The binder covered a patch of the bacterial endonuclease RuvC where a stretch of β-sheet meets a helix lined with acidic side chains. Loops bordered the patch, and a hollow of leucine, tyrosine and glycine lay to one side.

Target sequence: MKNRVIGIDPGLSSTGYGILDFNRDKFKPLEGGVAKTVISDNLETRLKSIFDDIREVVIEYKPKIMAVEDLHSRYRNLKTAIIMGHARGVVCLVASQFHIPVFHYQPTQIKNIITGSGRADKIQIQRSVSRLLNLNFDSLNEHVADAYAAAICYSMMFNNVSYK

Starting binder, a 64-residue minibinder: MRITPAEVLEIAREEGIDLRKAADGFPPPRTPEELQAAARRLSREARGMTREEFARELRRLYAR

Every structure and binding effect below came from a prediction model's assessment, and none was measured. Swaps always refer to the binder, and each trial modified the running best, initially the starting design.

## Trial 1: R47→K

In the loop after the binder's second helix, R47 formed a salt bridge with target D53, hydrogen-bonded to the K36 backbone and touched T37, V38 and S49. With lysine, predicted binding was stronger, and this became the running best.

K47 kept the D53 and K36 bonds and added a hydrogen bond to S49, while letting go of T37 and V38. Binder R44 also gained a backbone hydrogen bond with target K36. The smaller positive group may have fitted this polar corner more closely.

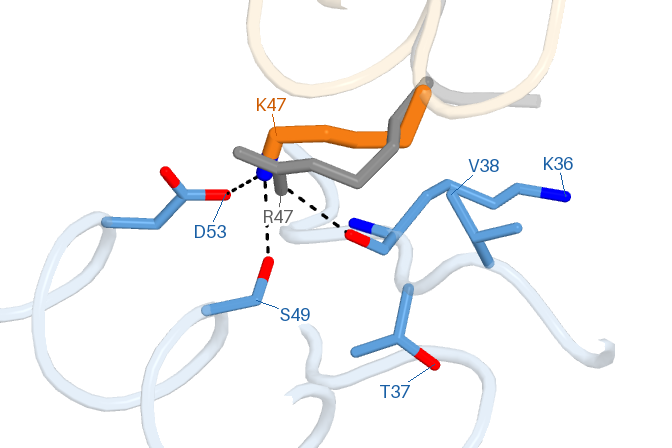
R47→K beside target K36, S49 and D53, with the old side chain gray, the new one orange and target residues blue. The close-ups each come from a single predicted structure, whose polar contacts are dashed; the discussion ignores those that don't recur across predictions.

## Trial 2: R41→M

R41, on the second helix, lay against target E31 and G33. Computed binding went down sharply with methionine.

M41 touched the same residues, but binder F26 lost target G32, L135 and Y148, while binder P27 picked up P29. The local contacts did not explain this, though positive charge near E31 may have helped position the binder.

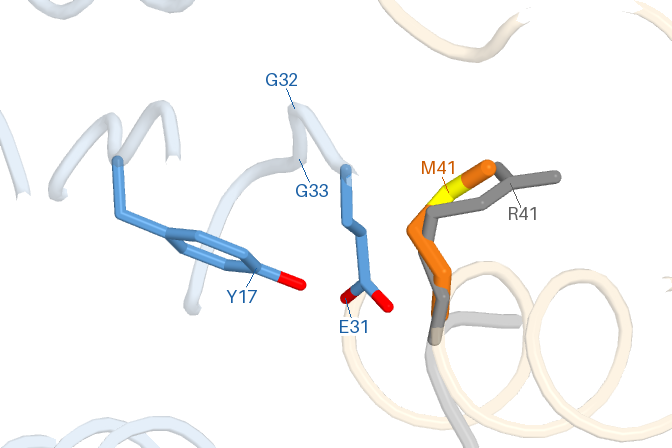
R41→M with target Y17, E31, G32 and G33.

## Trial 3: R40→H/K47→W/G48→M

Helix residue R40 paired with target E60, K47 bonded to K36, S49 and D53, and its loop neighbour G48 grazed V38. The combination was predicted to be very damaging.

The model could no longer place the binder reliably. Lost salt bridges and added bulk were both plausible causes, but the swaps could not be judged separately.

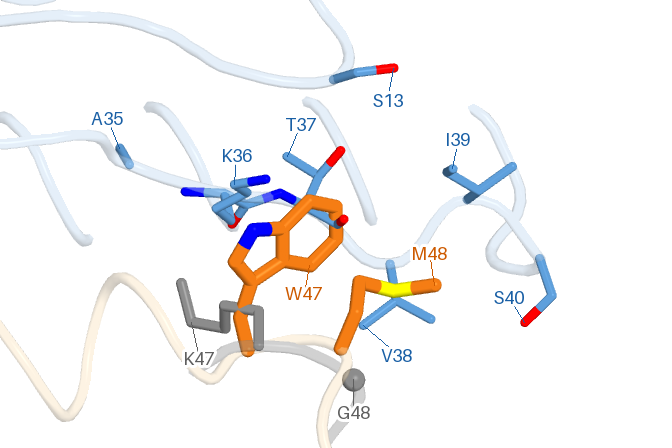
K47→W/G48→M laid onto the earlier design's pose, near target K36, T37 and V38.

## Trial 4: K47→D

This swap reversed the charge of the lysine that reached target D53, S49 and K36. The variant came out far behind in the prediction.

No dependable binding arrangement emerged. Aspartate probably faced repulsion from D53, and it could not donate lysine's side-chain hydrogen bonds.

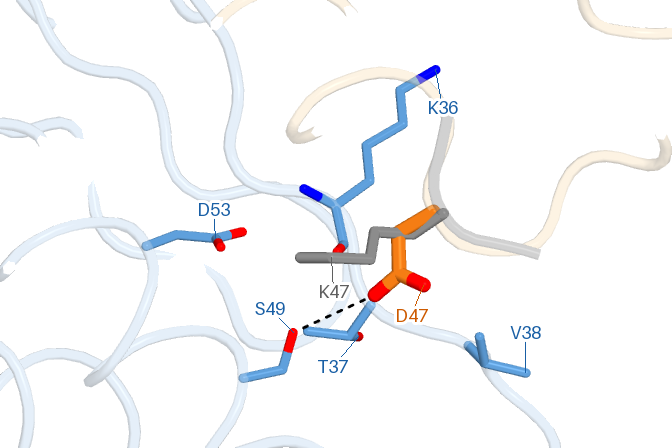
K47→D among target K36, S49 and D53.

## Trial 5: R41→L

Leucine replaced the helix arginine resting on target E31 and G33. Predicted binding was much weaker.

The binder's position became uncertain. With both a flexible and a branched hydrophobic residue faring poorly, the site appeared to need arginine's charge or reach.

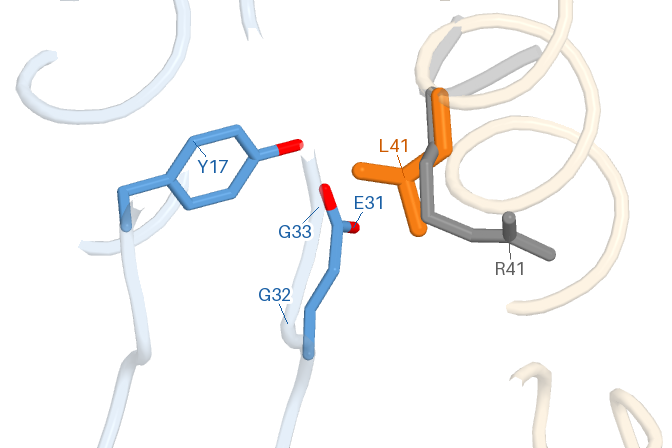
R41→L laid onto the earlier design's pose, beside target E31 and G33.

## Trial 6: T31→S/A37→Y

Binder T31 sat in a loop without lasting target contact, and A37, on the second helix, only brushed target E31, E60 and Y61. The pair was predicted to strengthen binding and was carried forward.

Y37 lay against target E60 and Y61 and hydrogen-bonded to the E60 backbone, while S31 stayed off the interface. Binder R44 gained a salt bridge to E60, and binder D24 met target S139. Tyrosine filling the space beside the target helix was the likelier explanation, although it was not tested alone.

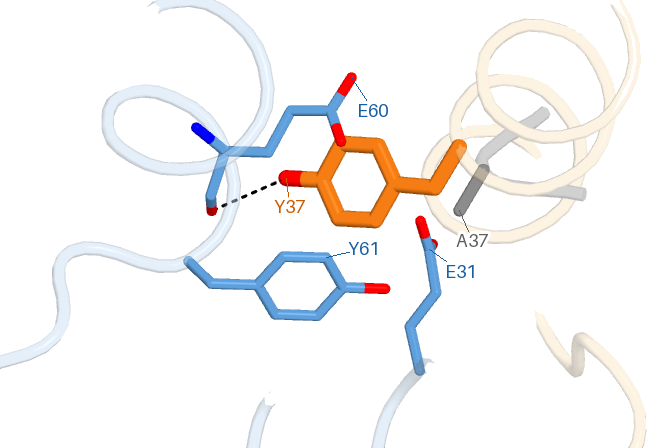
A37→Y next to target E31, E60 and Y61.

## Trial 7: R2→K/F26→H/Y37→F

Near the binder's N-terminus, R2 paired with target D53. Loop residue F26 nestled among target P29, E31, G32, L135 and Y148, and Y37 leaned on E60 and Y61. Together, the swaps drove computed binding steeply down.

K2 made no lasting contact, and F37 kept its neighbours but lost the hydrogen bond. H26 retained only target G32, hydrogen-bonding to its backbone, and binder D24 left S139. A smaller, more polar ring may have suited the hydrophobic hollow poorly, though the other losses could have contributed.

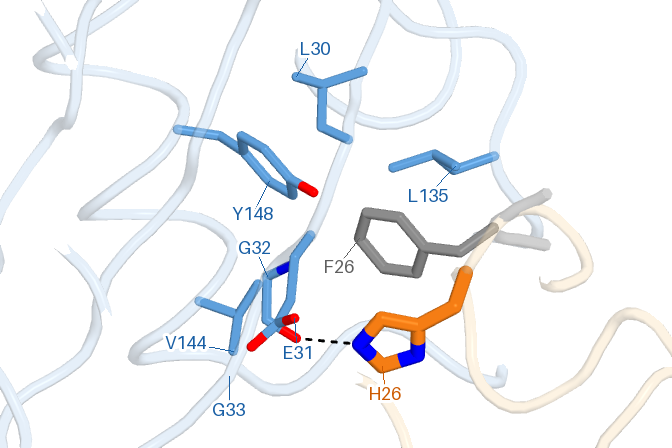
F26→H with target G32, L135 and Y148.

## Trial 8: F26→Y/Y37→L

The swaps altered the ring in the target's L135 and Y148 hollow and the ring against its E60 and Y61. They were predicted to weaken binding greatly.

L37 still touched E60 and Y61, without the hydrogen bond, but Y26 reached only G32. The surrounding loop found new contacts with target P29, N136 and S139, while binder R2, R40 and R44 lost links to D53, E56 and K36, respectively. The hollow perhaps could not accommodate a hydroxyl, though L37 was not ruled out.

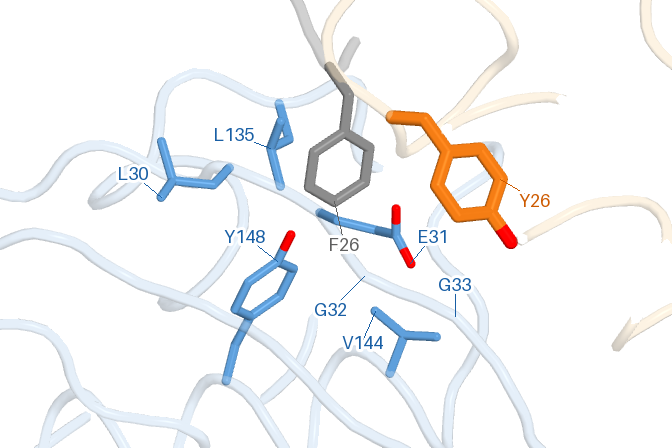
F26→Y with target E31, G32, L135 and Y148.

## Trial 9: G25→S/F26→Q/R41→L

Binder G25 skimmed the target loop from N134 to N136, F26 occupied the hollow, and R41 lay over E31 and G33. This design fell far behind in the prediction.

The model found no convincing placement. R41→L had already had that effect alone, so the trial revealed little about either loop swap.

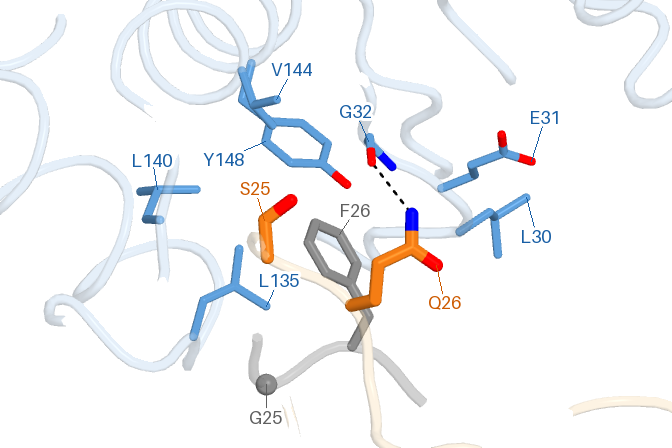
G25→S/F26→Q near target G32, L135 and Y148.

## Trial 10: E45→V

E45, on the second helix, rested against target V34 and hydrogen-bonded to its backbone. Valine was predicted to be highly damaging.

The complex lost any well-defined arrangement. Exposed strand backbone benefits from a polar partner, which valine's side chain could not supply, and valine is also less suited to a helix.

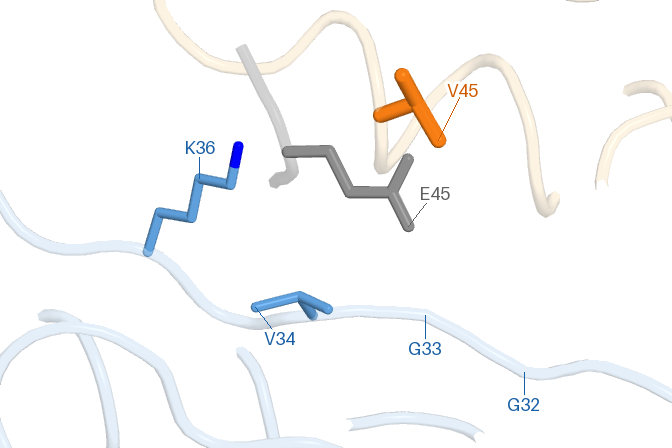
E45→V beside target G33, V34 and K36.

## Trial 11: F26→R/Y37→R/G48→F

Arginines replaced the binder's rings in the hollow and against target E60 and Y61, and phenylalanine replaced the glycine near V38. Predicted binding was far weaker.

No trustworthy placement remained. A charge in the hydrophobic hollow was one suspect, and a bulky residue in place of a flexible glycine was another.

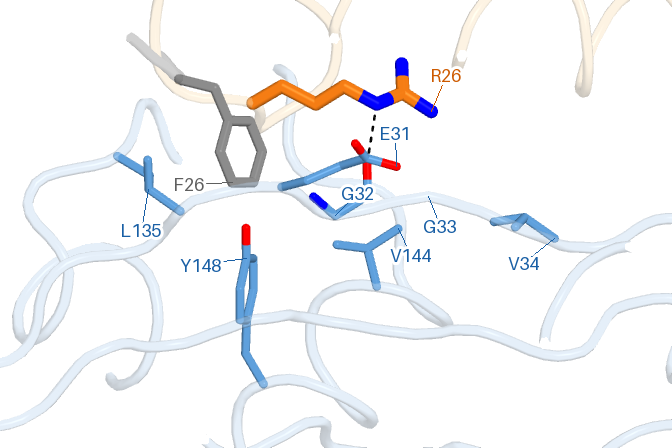
F26→R with target G32, L135 and Y148.

## Trial 12: A23→P/D24→N/L61→Q

Loop residue D24 touched and hydrogen-bonded to target S139. Neither binder A23 beside it nor L61 in the third helix had lasting target contact. The set was predicted to be advantageous and became the running best.

N24 kept S139 and also reached target N136, hydrogen-bonding to its backbone. Binder F26 and P27 both gained contact with target L30, while P23 and Q61 stayed off the interface. Asparagine can donate a side-chain hydrogen bond where aspartate cannot, and proline may have steadied the loop, but their shares were not separated.

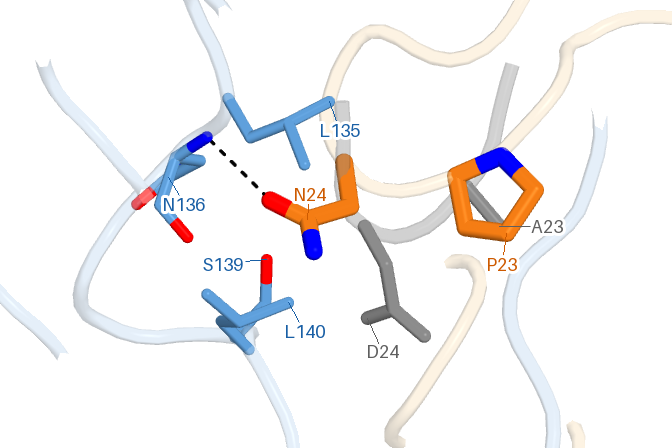
A23→P/D24→N alongside target L135, N136 and S139.

## Trial 13: N24→S/K47→D

Binder N24 bonded to target N136 and S139, while K47 held K36, S49 and D53 and by now touched T37. Computed binding dropped heavily.

The binder could not be positioned with confidence. K47→D alone had done the same earlier, leaving serine's effect unknown.

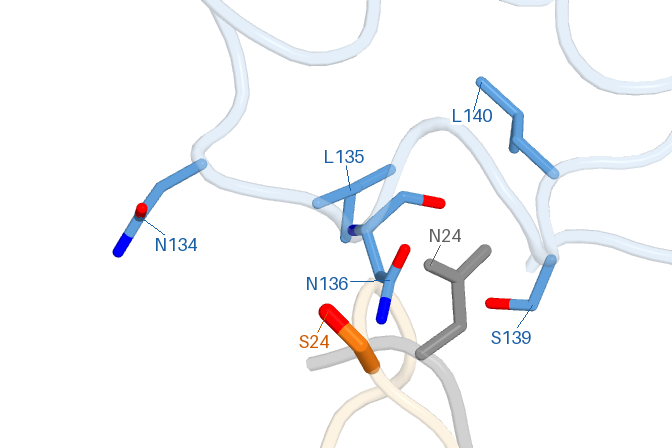
N24→S laid onto the earlier design's pose, near target N136 and S139.

## Trial 14: Y37→H/R44→D

Y37 met target E60 and Y61. R44, further along the second helix, formed salt bridges with target E31, E56 and E60, hydrogen-bonded to Y17 and K36, and touched D53 and V57. The pair came out well behind in the prediction, by a large margin.

No reliable complex was modelled. Putting a negative charge into that acidic cluster was the likelier cause, though histidine came with it.

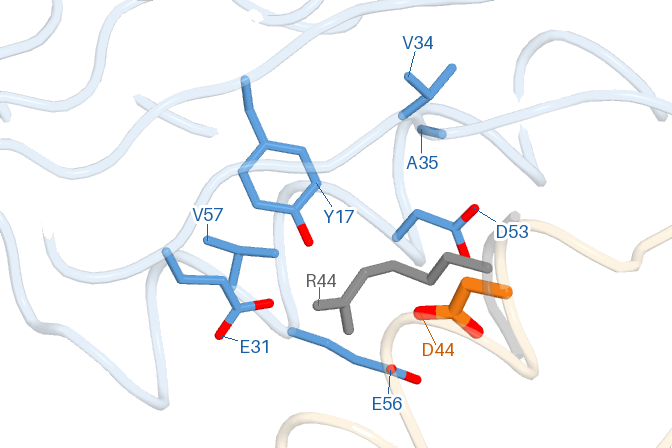
R44→D with target Y17, E31, D53 and E56.

## Trial 15: R2→M/Y37→H

Binder R2 now only grazed target D53, while Y37 lay against E60 and Y61 and bonded to the E60 backbone. The swaps were predicted to be tolerated, with binding about unchanged, and the running best stayed as it was.

M2 had no lasting contact, and H37 touched only E60. Neither the arginine nor tyrosine's hydrogen bond seemed essential, which pointed further toward R44→D as the cause of the previous trial's drop.

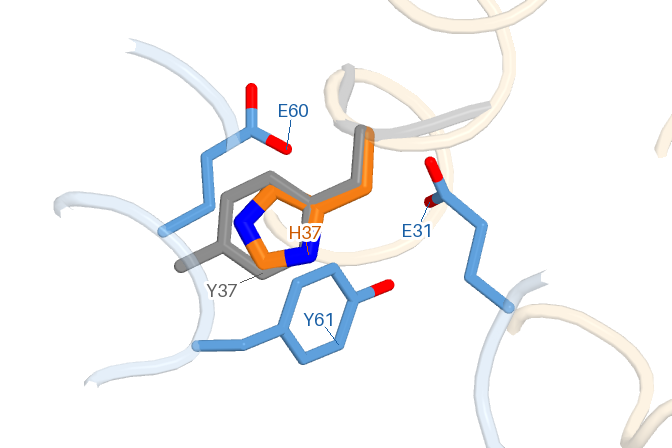
Y37→H beside target E31, E60 and Y61.

## Trial 16: E45→R

Arginine replaced the helix glutamate bonded to the backbone of target V34. This was predicted to weaken binding severely.

The binder's placement was again unresolved. Like valine, arginine cannot accept a hydrogen bond through its side chain, suggesting that the target strand needed an acceptor here.

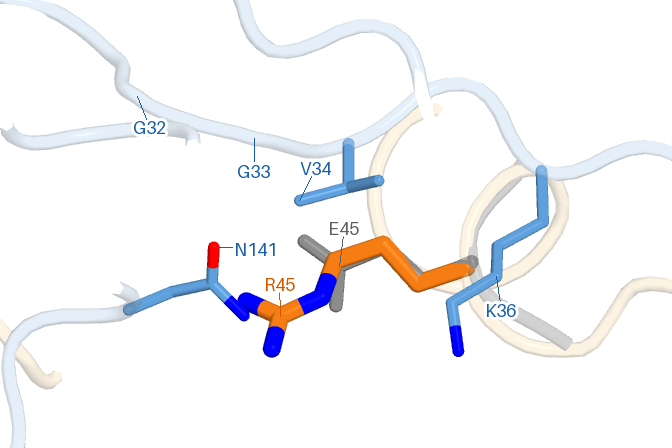
E45→R laid onto the earlier design's pose, near target V34 and K36.

## What the predictions favor

The best design came from trial 12 and carried A23→P/D24→N/T31→S/A37→Y/R47→K/L61→Q. Its predicted binding was far stronger than the starting design's, and its interface was modelled with confidence.

Final binder: MRITPAEVLEIAREEGIDLRKAPNGFPPPRSPEELQYAARRLSREAKGMTREEFARELRRQYAR

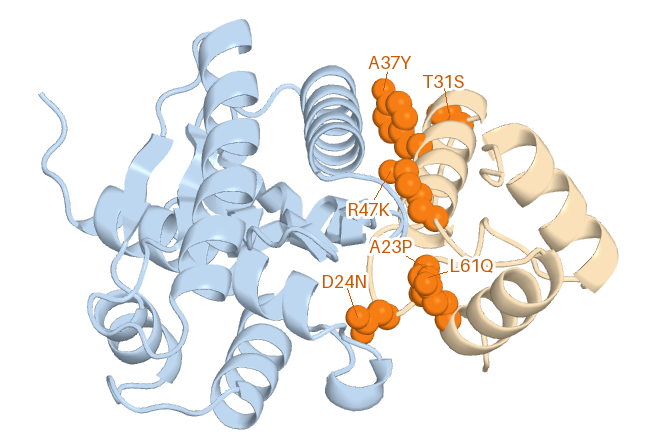
The final complex, with the target pale blue, the binder pale orange and side chains that differ from the start as orange spheres.

The predictions favored positive binder side chains facing the target's acidic surface: R44 among E31, E56 and E60, R41 over E31, and K47 at D53 and S49. R40 also paired with E60, but was never tested alone. Exposed target backbone appeared to want matching polar partners, with binder E45 at V34 and, less certainly, N24 at N136.

Rings covered the flanks. Binder F26 suited the hollow by target L135 and Y148, and every design that replaced it fared much worse, always with other swaps present. Position 37 looked more forgiving, with tyrosine in the best design and histidine tolerated.

The predictions argued for avoiding acidic residues at binder position 47 and probably 44, methionine or leucine at 41, valine or arginine at 45, and probably polar groups at 26.